The binder covered a mostly helical surface of a DUF4398 domain-containing protein from Acidobacteriota, where a few hydrophobic side chains lay among many charged ones. All structures and effects on binding described here were predicted by a model, and none was measured in the laboratory.

Target sequence: MRRLAISLFLVAVVASTAAARDASVEELKFRLLNAVPQDQPRICMEIAEAQLHNADRLYRDGDIEKARVAVDEIVKYSEQARDSANETKKRLKNVEITVRKIAEKLRDIKRTLAFEDQSSVEQAVQRLEDVRTSLLKRMFSKEKDKKDKDKDKPK

Starting binder sequence: DDDDDDNENETEEEYLERMKPNVDEYMKELEEMEEDLSEEERERIRDDIYRQLRRLYRERKRRLNQQ

A model of the two together, with the target as the first chain:
């Protein structure tokens, strides 16, 4: 009697998991292109979180080059979320809280890396802290109403 | 007009006290968004927010001193 079927099942399961994560990021990028400004901060942070998951896996697998690409995208989309949230005043606290969590996870990842790989993650964390500072400044300015109320101009 | 505080006489302690209600509001929303924050995690986050506010104050003070 043959025992070949067990080996084929194990290979198929591993391959399908990696493909599903890549499709998720591509779908989010497509949604971002079509999003109204008020939704852009949320979608950007979904991309950043998906790429954080990818970076964590890629570092564990020893694929440092692809992990750095994922980390670059974490920063890019966090900065884009910051710009959109600051402009629209939507989701400021949400974006700031999510970026804080991402930075904490990246610090954890950095501690697991060889010394020569830590610098790029440290630079990413610093840029994320700058994102947080910008968002906090917007939130704690408390300028809700425009002070430039129209006064009737004399003729 | 300008939405930033330009009071050059404000101390760091006065700035942080002025911001305290906003920090409290932030912590309230954080608790609504995150289900399982321990007291230790909440305190660490609050300390981090105040650290960032001190950075904002010092950056503002440097800009005002260069005018």
């Amino acid at each position: 009697m043959r025992r070949l079927a067990i080996s084929l099942f194990l290979v198929a399961v591993v391959a399908s998991t990696a493909a599903a994560r890549d499709a998720s990021v591509e779908e989010l990028k497509f949604r971002l292109l079509n999003a109204v400004p008020q939704d852009q901060p949320r979608i950007c942070m979904e991309i950043a979180e998906a790429q954080l998951h990818n970076a964590d896996r890629l570092y564990r697998d020893g694929d440092i080059e692809k992990a750095r690409v994922a980390v670059d995208e974490i920063v890019k989309y966090s900065e884009q979320a910051r710009d959109s949230a600051n402009e629209t005043k939507k989701r400021l606290k949400n974006v700031e809280i999510t970026v804080r969590k991402i930075a904490e996870k990246l610090r954890d990842i950095k501690r697991t890396l060889a010394f020569e790989d830590q610098s790029s993650v440290e630079q990413a964390v610093q840029r994320l802290e700058d994102v947080r500072t910008s968002l906090l400044k917007r939130m704690f300015s408390k300028e809700k109403d425009k002070k430039d109320k129209d006064k009737d101009k004399p003729k | 007009d300008d939405d930033d505080d330009d009071n050059e006489n404000e101390t760091e302690e006065e700035y942080l006290e002025r911001m305290k209600p906003n920090v409290d509001e932030y912590m309230k929303e954080l608790e609504e968004m995150e289900e399982d924050l321990s007291e230790e995690e909440r305190e660490r986050i609050r300390d981090d927010i105040y650290r960032q506010l001190r950075r904002l104050y010092r950056e503002r003070k440097r800009r005002l001193n260069q005018q």

The covered surface comprised two stretches of the target, Lys93 to Glu104 and Glu129 to Lys142, with Ile97, Leu136, Met139 and Phe140 supplying its nonpolar side chains. The binder lay against it with two helices. Each round made replacements in the baseline, the best design up to that point, and was compared with it. Residues numbered up to 67 below belong to the binder, and those from 93 onward to the target.

## Round 1: N22Y, M33E and Q66A

In the binder's first helix, Asn22 rested on target Phe140, and Met33 on Asn94 and Ile97. Gln66, in the second helix, had no lasting contact. The variant scored below the baseline. Tyr22 still met Phe140, Ala66 remained free, and binder Glu34 gained a salt bridge to Lys101, but Glu33 only grazed the methionine's partners. Placing a charge beside hydrophobic Ile97 may have been the cost, although that replacement was not tested alone.

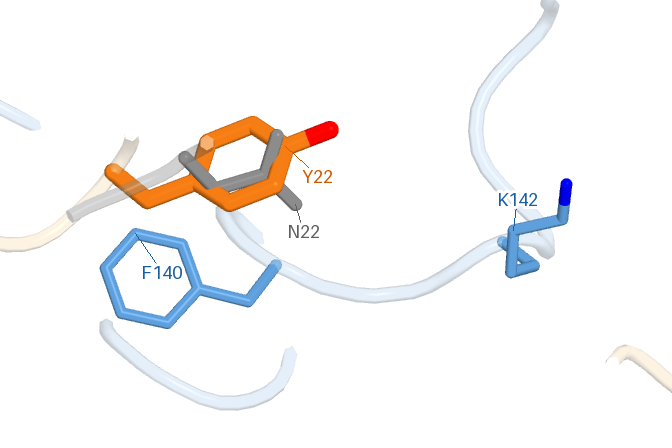
N22Y beside target Phe140 and Lys142, with the old side chain gray, the new one orange and target residues blue. The close-ups each come from a single predicted structure, whose polar contacts are dashed; only those that persist from model to model count as bonds in the text.

## Round 2: M19I, Y26S and E34W

On the first helix, Met19 touched target Phe140, while Tyr26 hydrogen-bonded to Glu96 and lay against Glu96, Ile97 and Met139. Glu34, in the connecting loop, paired with Arg100 and touched Lys101. The modelled interaction became far weaker, and the binder could not be placed reliably. Losing an aromatic ring and a salt bridge together may explain this, but the shares could not be separated.

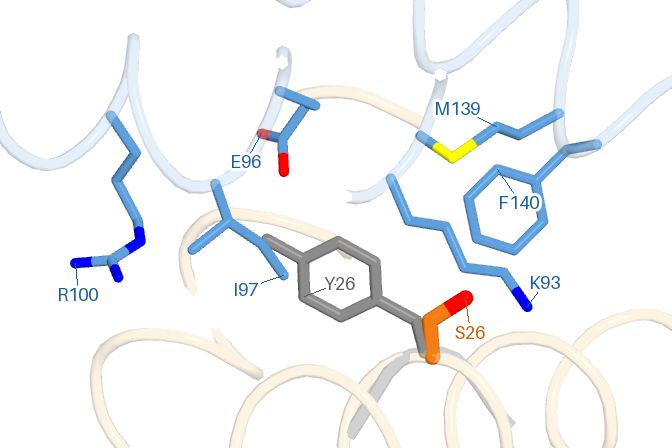
Y26S laid onto the earlier pose, near target Glu96, Ile97 and Met139.

## Round 3: V23W and I45N

Val23, in the first helix, contacted target Phe140, and Ile45, in the second, leaned on Arg100. This pair scored far below the baseline, with no dependable pose. Tryptophan may have been too bulky for the valine's space, or asparagine too polar to cover the hydrocarbon stem of the arginine.

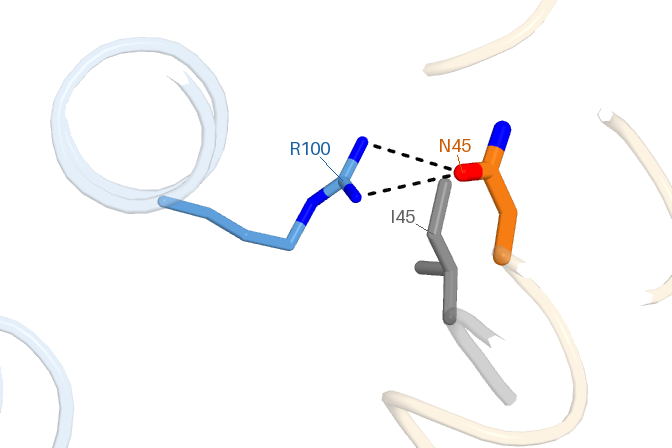
I45N beside target Arg100.

## Round 4: D1N

Asp1, at the tip of the binder's acidic N-terminal loop, had no stable partner on the target. Neutralizing it left the modelled interaction essentially unchanged, and the baseline was retained. The pose shifted, but Asn1 also found no partner, suggesting that this charge mattered little.

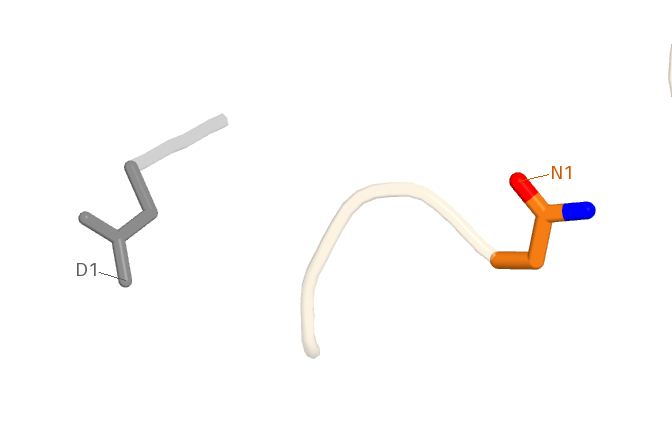
D1N, with the old binder laid onto the new pose and no target residue close enough to draw.

## Round 5: Y26T

This replacement altered only Tyr26, the first-helix residue spanning target Glu96, Ile97 and Met139. The result was a far weaker modelled interaction and no trustworthy placement. Threonine retains a hydroxyl, but probably could neither reach Glu96 nor cover the nonpolar surface that the ring had buried.

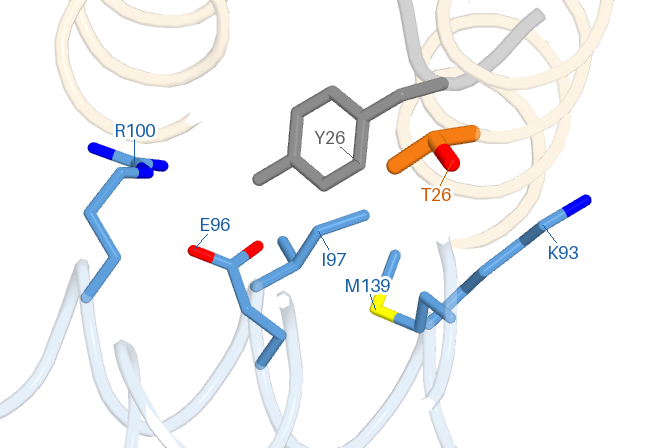
Y26T near target Glu96, Ile97 and Met139.

## Round 6: D1N and D3F

Neither Asp1 nor Asp3, both in the N-terminal loop, held a steady contact with the target. The variant scored level with the baseline and was not kept. Asn1 stayed free and Phe3 merely brushed target Lys142, presumably burying too little surface to matter.

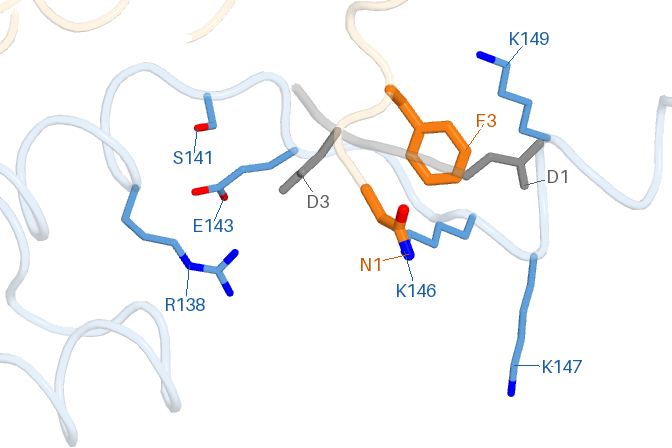
D3F and D1N, with target residues including Ser141, Glu143 and Lys146.

## Round 7: Y26N and L53H

Tyr26 bridged target Glu96, Ile97 and Met139, while Leu53, in the second helix, pressed against Phe140. With both replaced, the design fell far below the baseline and its pose was uncertain. Each replacement put a more polar group against hydrophobic surface, and the loss of the tyrosine alone might have sufficed.

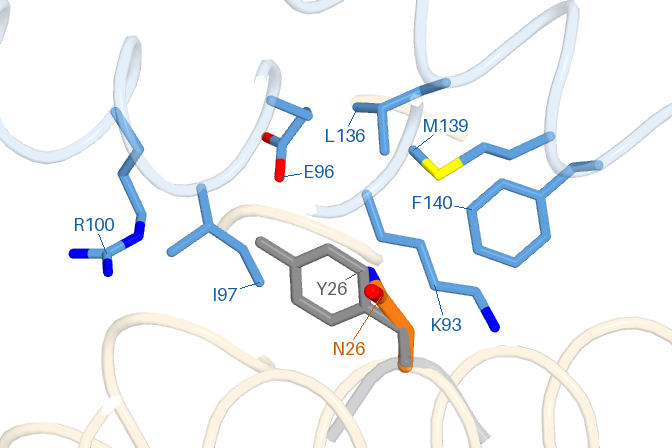
Y26N laid onto the earlier pose, near target Glu96, Ile97, Met139 and Phe140.

## Round 8: D1I

The uncontacted terminal Asp1 became a hydrophobic isoleucine. The modelled interaction was about as strong as before, so the baseline stood. Ile1 made no lasting contact. Binder Arg44 lost its salt bridge to target Glu104, which suggested that this pair contributed little.

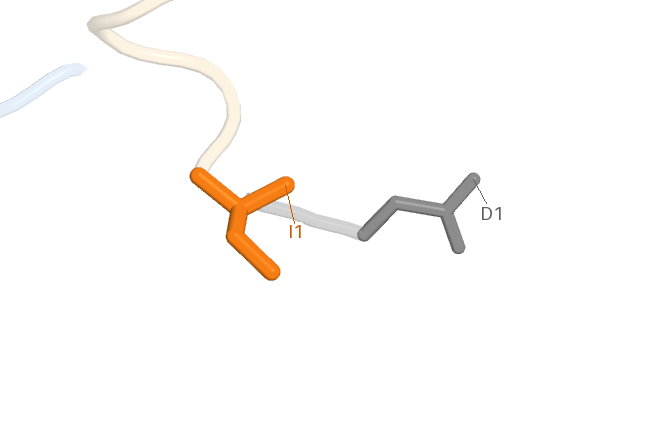
D1I, with the old binder laid onto the new pose and no target residue within drawing range.

## Round 9: E25R and L53G

Glu25, in the first helix, formed a salt bridge with target Lys93, and Leu53 lay on Phe140. The variant scored far below the baseline, and no convincing complex emerged. Arginine would face a like charge, while glycine would leave a gap at Phe140 and could loosen the helix. Either might have been responsible.

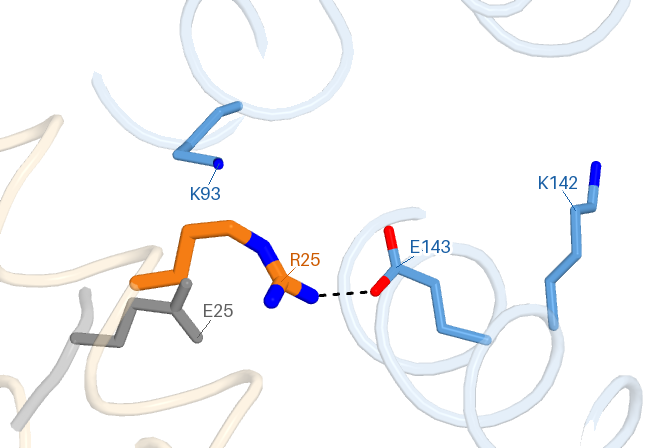
E25R near target Lys93, Lys142 and Glu143.

## Round 10: E34F and Q52W

The loop residue Glu34 engaged target Arg100 and Lys101. Gln52, in the second helix, hydrogen-bonded to Glu129 and Thr133 and touched Leu136. Making both aromatic weakened the modelled interaction greatly and left the binder's position unresolved. These sites probably needed their polar pairings more than added bulk, though neither was examined separately.

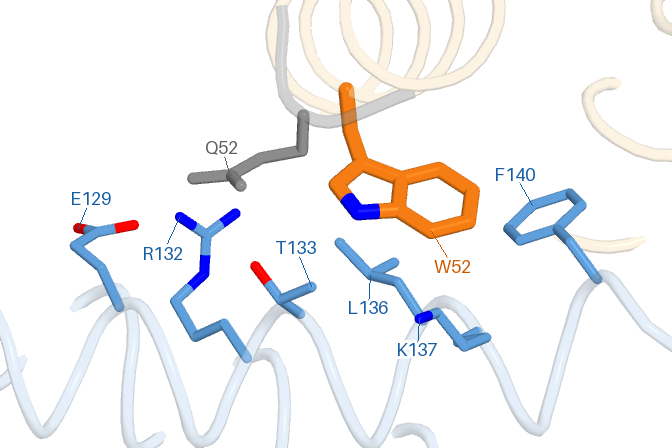
Q52W among target Glu129, Arg132, Thr133 and Leu136.

## Round 11: D3L and Y26N

Asp3 had no regular partner, whereas Tyr26 contacted target Glu96, Ile97 and Met139. The design scored below the baseline, without a reliable pose. Since position 3 had tolerated phenylalanine, the likelier cause was Asn26, which, like serine and threonine, lacks the tyrosine's reach and ring.

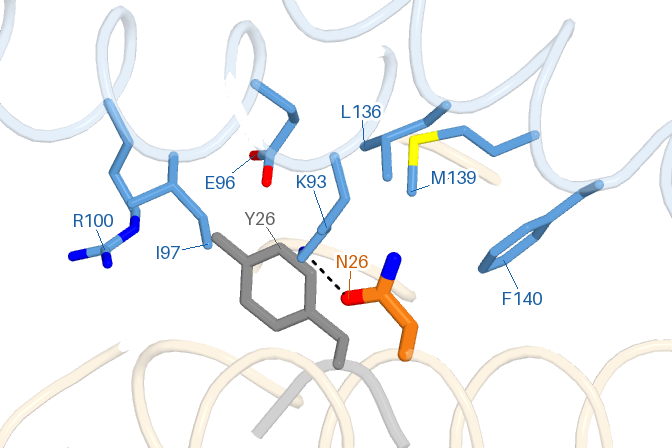
Y26N near target Glu96, Ile97, Leu136 and Met139.

## Round 12: M19K

Met19, in the first helix, lay against target Phe140. With lysine there, the modelled interaction grew stronger, and the variant became the baseline. Lys19 hydrogen-bonded to the backbone of Phe140, and binder Glu34 gained a salt bridge to Lys101. Phe140 ends a target helix, where exposed carbonyls favor a positive donor, so the long lysine plausibly suited this spot better than methionine.

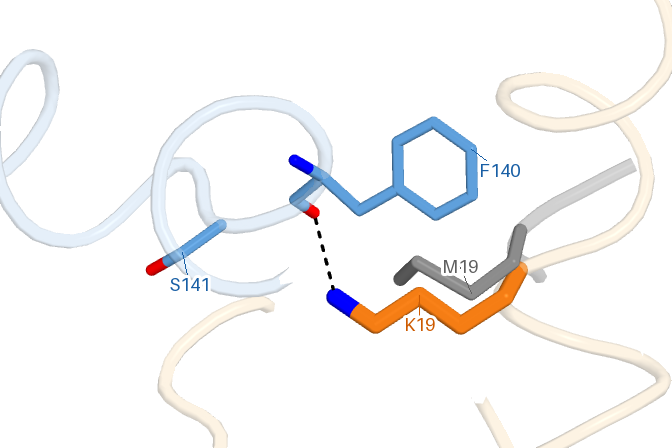
M19K beside target Phe140 and Ser141.

## Round 13: E29P, D48M and L53G

Glu29, in the first helix, touched and paired with target Lys93. In the second, Asp48 paired with Arg132 while lying near the like-charged Glu129, and Leu53 contacted Phe140. The combination scored far below the new baseline and could not be positioned with confidence. It removed the side chains behind two salt bridges and put a helix-disfavoring residue in each helix, so no single cause could be assigned.

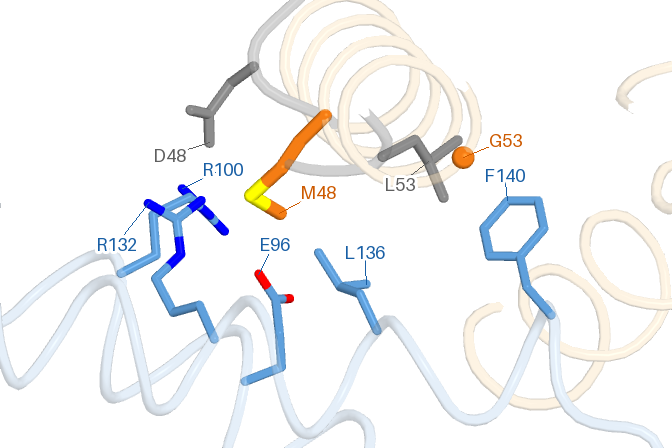
D48M and L53G, with target residues including Arg132, Leu136 and Phe140.

## Round 14: D1N, L53V and E59R

Asp1 and the second-helix residue Glu59 lacked steady target contacts, while Leu53 rested on Phe140. The modelled interaction became far stronger, and all three replacements were carried forward. Arg59 formed a salt bridge with target Asp130, Val53 kept the Phe140 contact and Asn1 stayed free, while binder Met33 lost touch with Asn94. Turning a negative charge positive near Asp130 was a plausible source of the gain, but a better fit of valine could not be excluded.

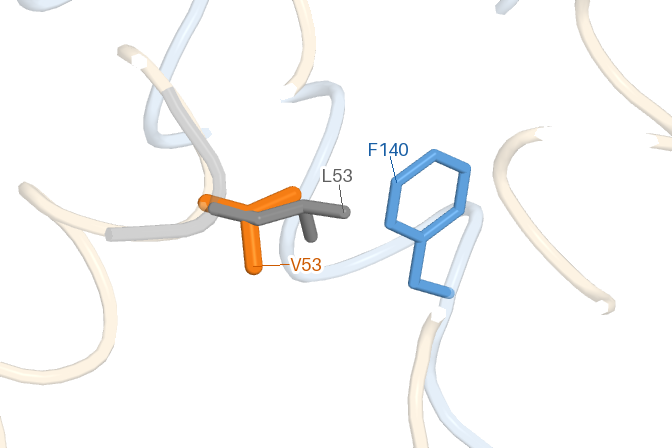
L53V against target Phe140.

## Round 15: N22Y and L56I

Asn22 touched target Phe140, and Leu56, in the second helix, now lay against Thr133 and Lys137. This variant scored above the baseline and replaced it. Tyr22 covered both Phe140 and Ser141, Ile56 contacted Leu136 and Lys137, and binder Asp3 came to rest on Lys142. Closer packing at either replaced site could account for the gain. N22Y had also appeared in the lower-scoring variant of round 1, so its own contribution remained uncertain.

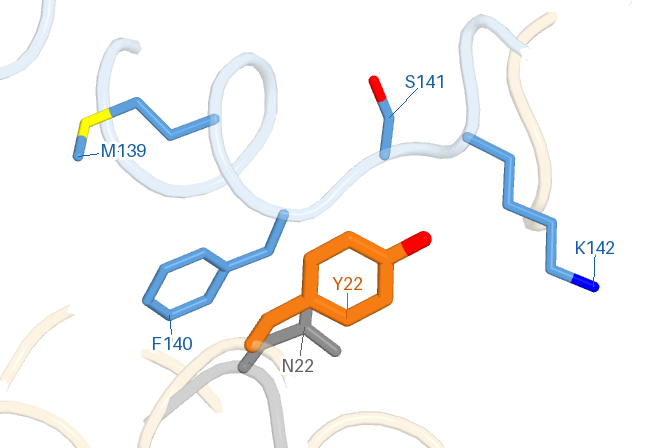
N22Y near target Met139, Phe140, Ser141 and Lys142.

## Round 16: D4A

Asp4, in the N-terminal loop, made no persistent contact with the target. Alanine brought no appreciable change in the modelled interaction and was not adopted. Ala4 was equally free, and binder Asp3 lost its contact with Lys142, apparently at little cost.

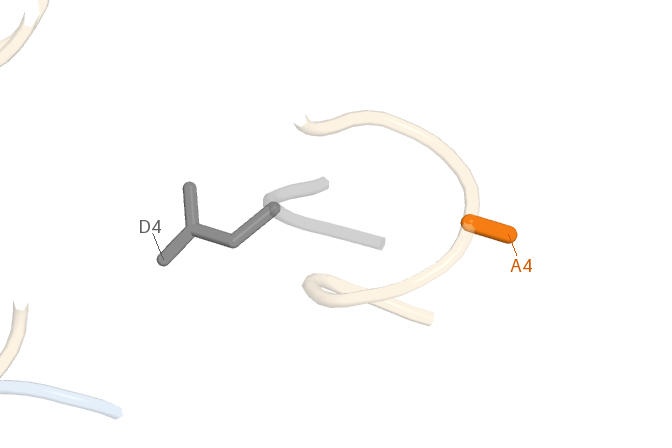
D4A, with the old binder laid onto the new pose and no target residue near enough to show.

## Round 17: D48T and I56K

In the second helix, Asp48 paired with target Arg132 close to Glu129, and Ile56 lay on Leu136 and Lys137. The variant scored far below the baseline, with no credible pose. Threonine could not preserve the salt bridge, and lysine would bring a positive charge against a leucine and another lysine. Either or both may have disrupted the interface.

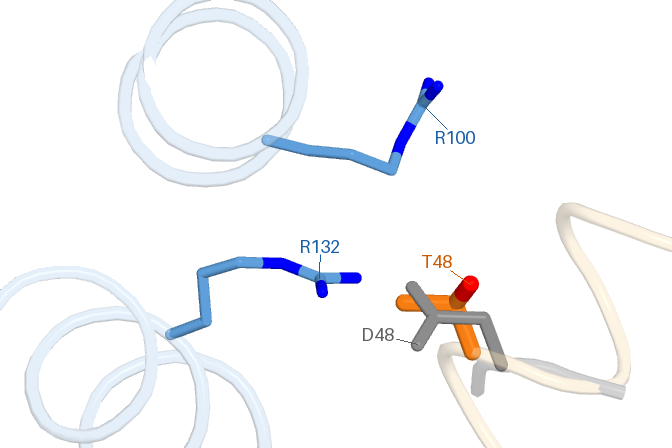
D48T laid onto the earlier pose, near target Arg100 and Arg132.

## The final design

The best design was that of round 15, carrying D1N, M19K, N22Y, L53V, L56I and E59R. It scored far above the starting binder, and its interface was predicted with confidence.

Final binder sequence: NDDDDDNENETEEEYLERKKPYVDEYMKELEEMEEDLSEEERERIRDDIYRQVRRIYRRRKRRLNQQ

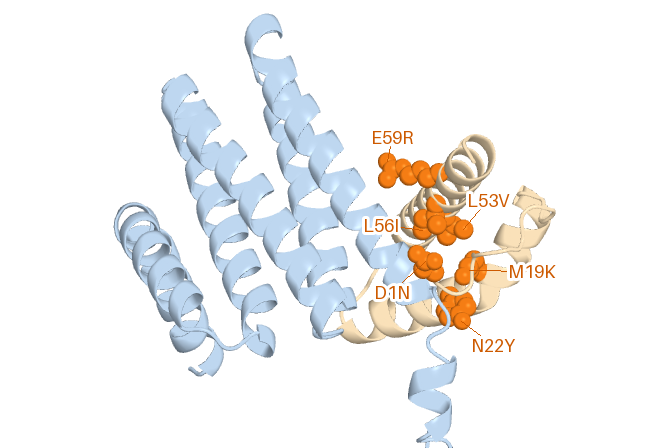
The whole final complex, with the target pale blue, the binder pale orange and side chains that differ from the start as orange spheres.

## What the predictions favored

The predictions favored a close-fitting hydrophobic center. Binder Tyr22, Val23, Ile49 and Val53 surrounded target Phe140, Ile56 covered Leu136, and Leu30 and Met33 covered Ile97. Tyr26 had the clearest support, combining a ring against the nonpolar patch with a hydrogen bond to Glu96, and every variant with a small polar residue there scored below its baseline.

Around this center, the preferred side chains complemented the target's polar groups. These were lysine at binder position 19 for the Phe140 backbone, arginines at 55 and 59 for Asp130, glutamine at 52 for Glu129 and Thr133, and acidic residues at 29, 34 and 48 for Lys93, Lys101 and Arg132. Of these, only the lysine was tested alone.

Beyond preserving Tyr26, the predictions argued against charged residues at 33 and 56, glycine or proline in the helices, tryptophan at 23, and aromatic residues in place of polar partners, although this evidence came from combined replacements. Changes confined to the N-terminal loop made little predicted difference.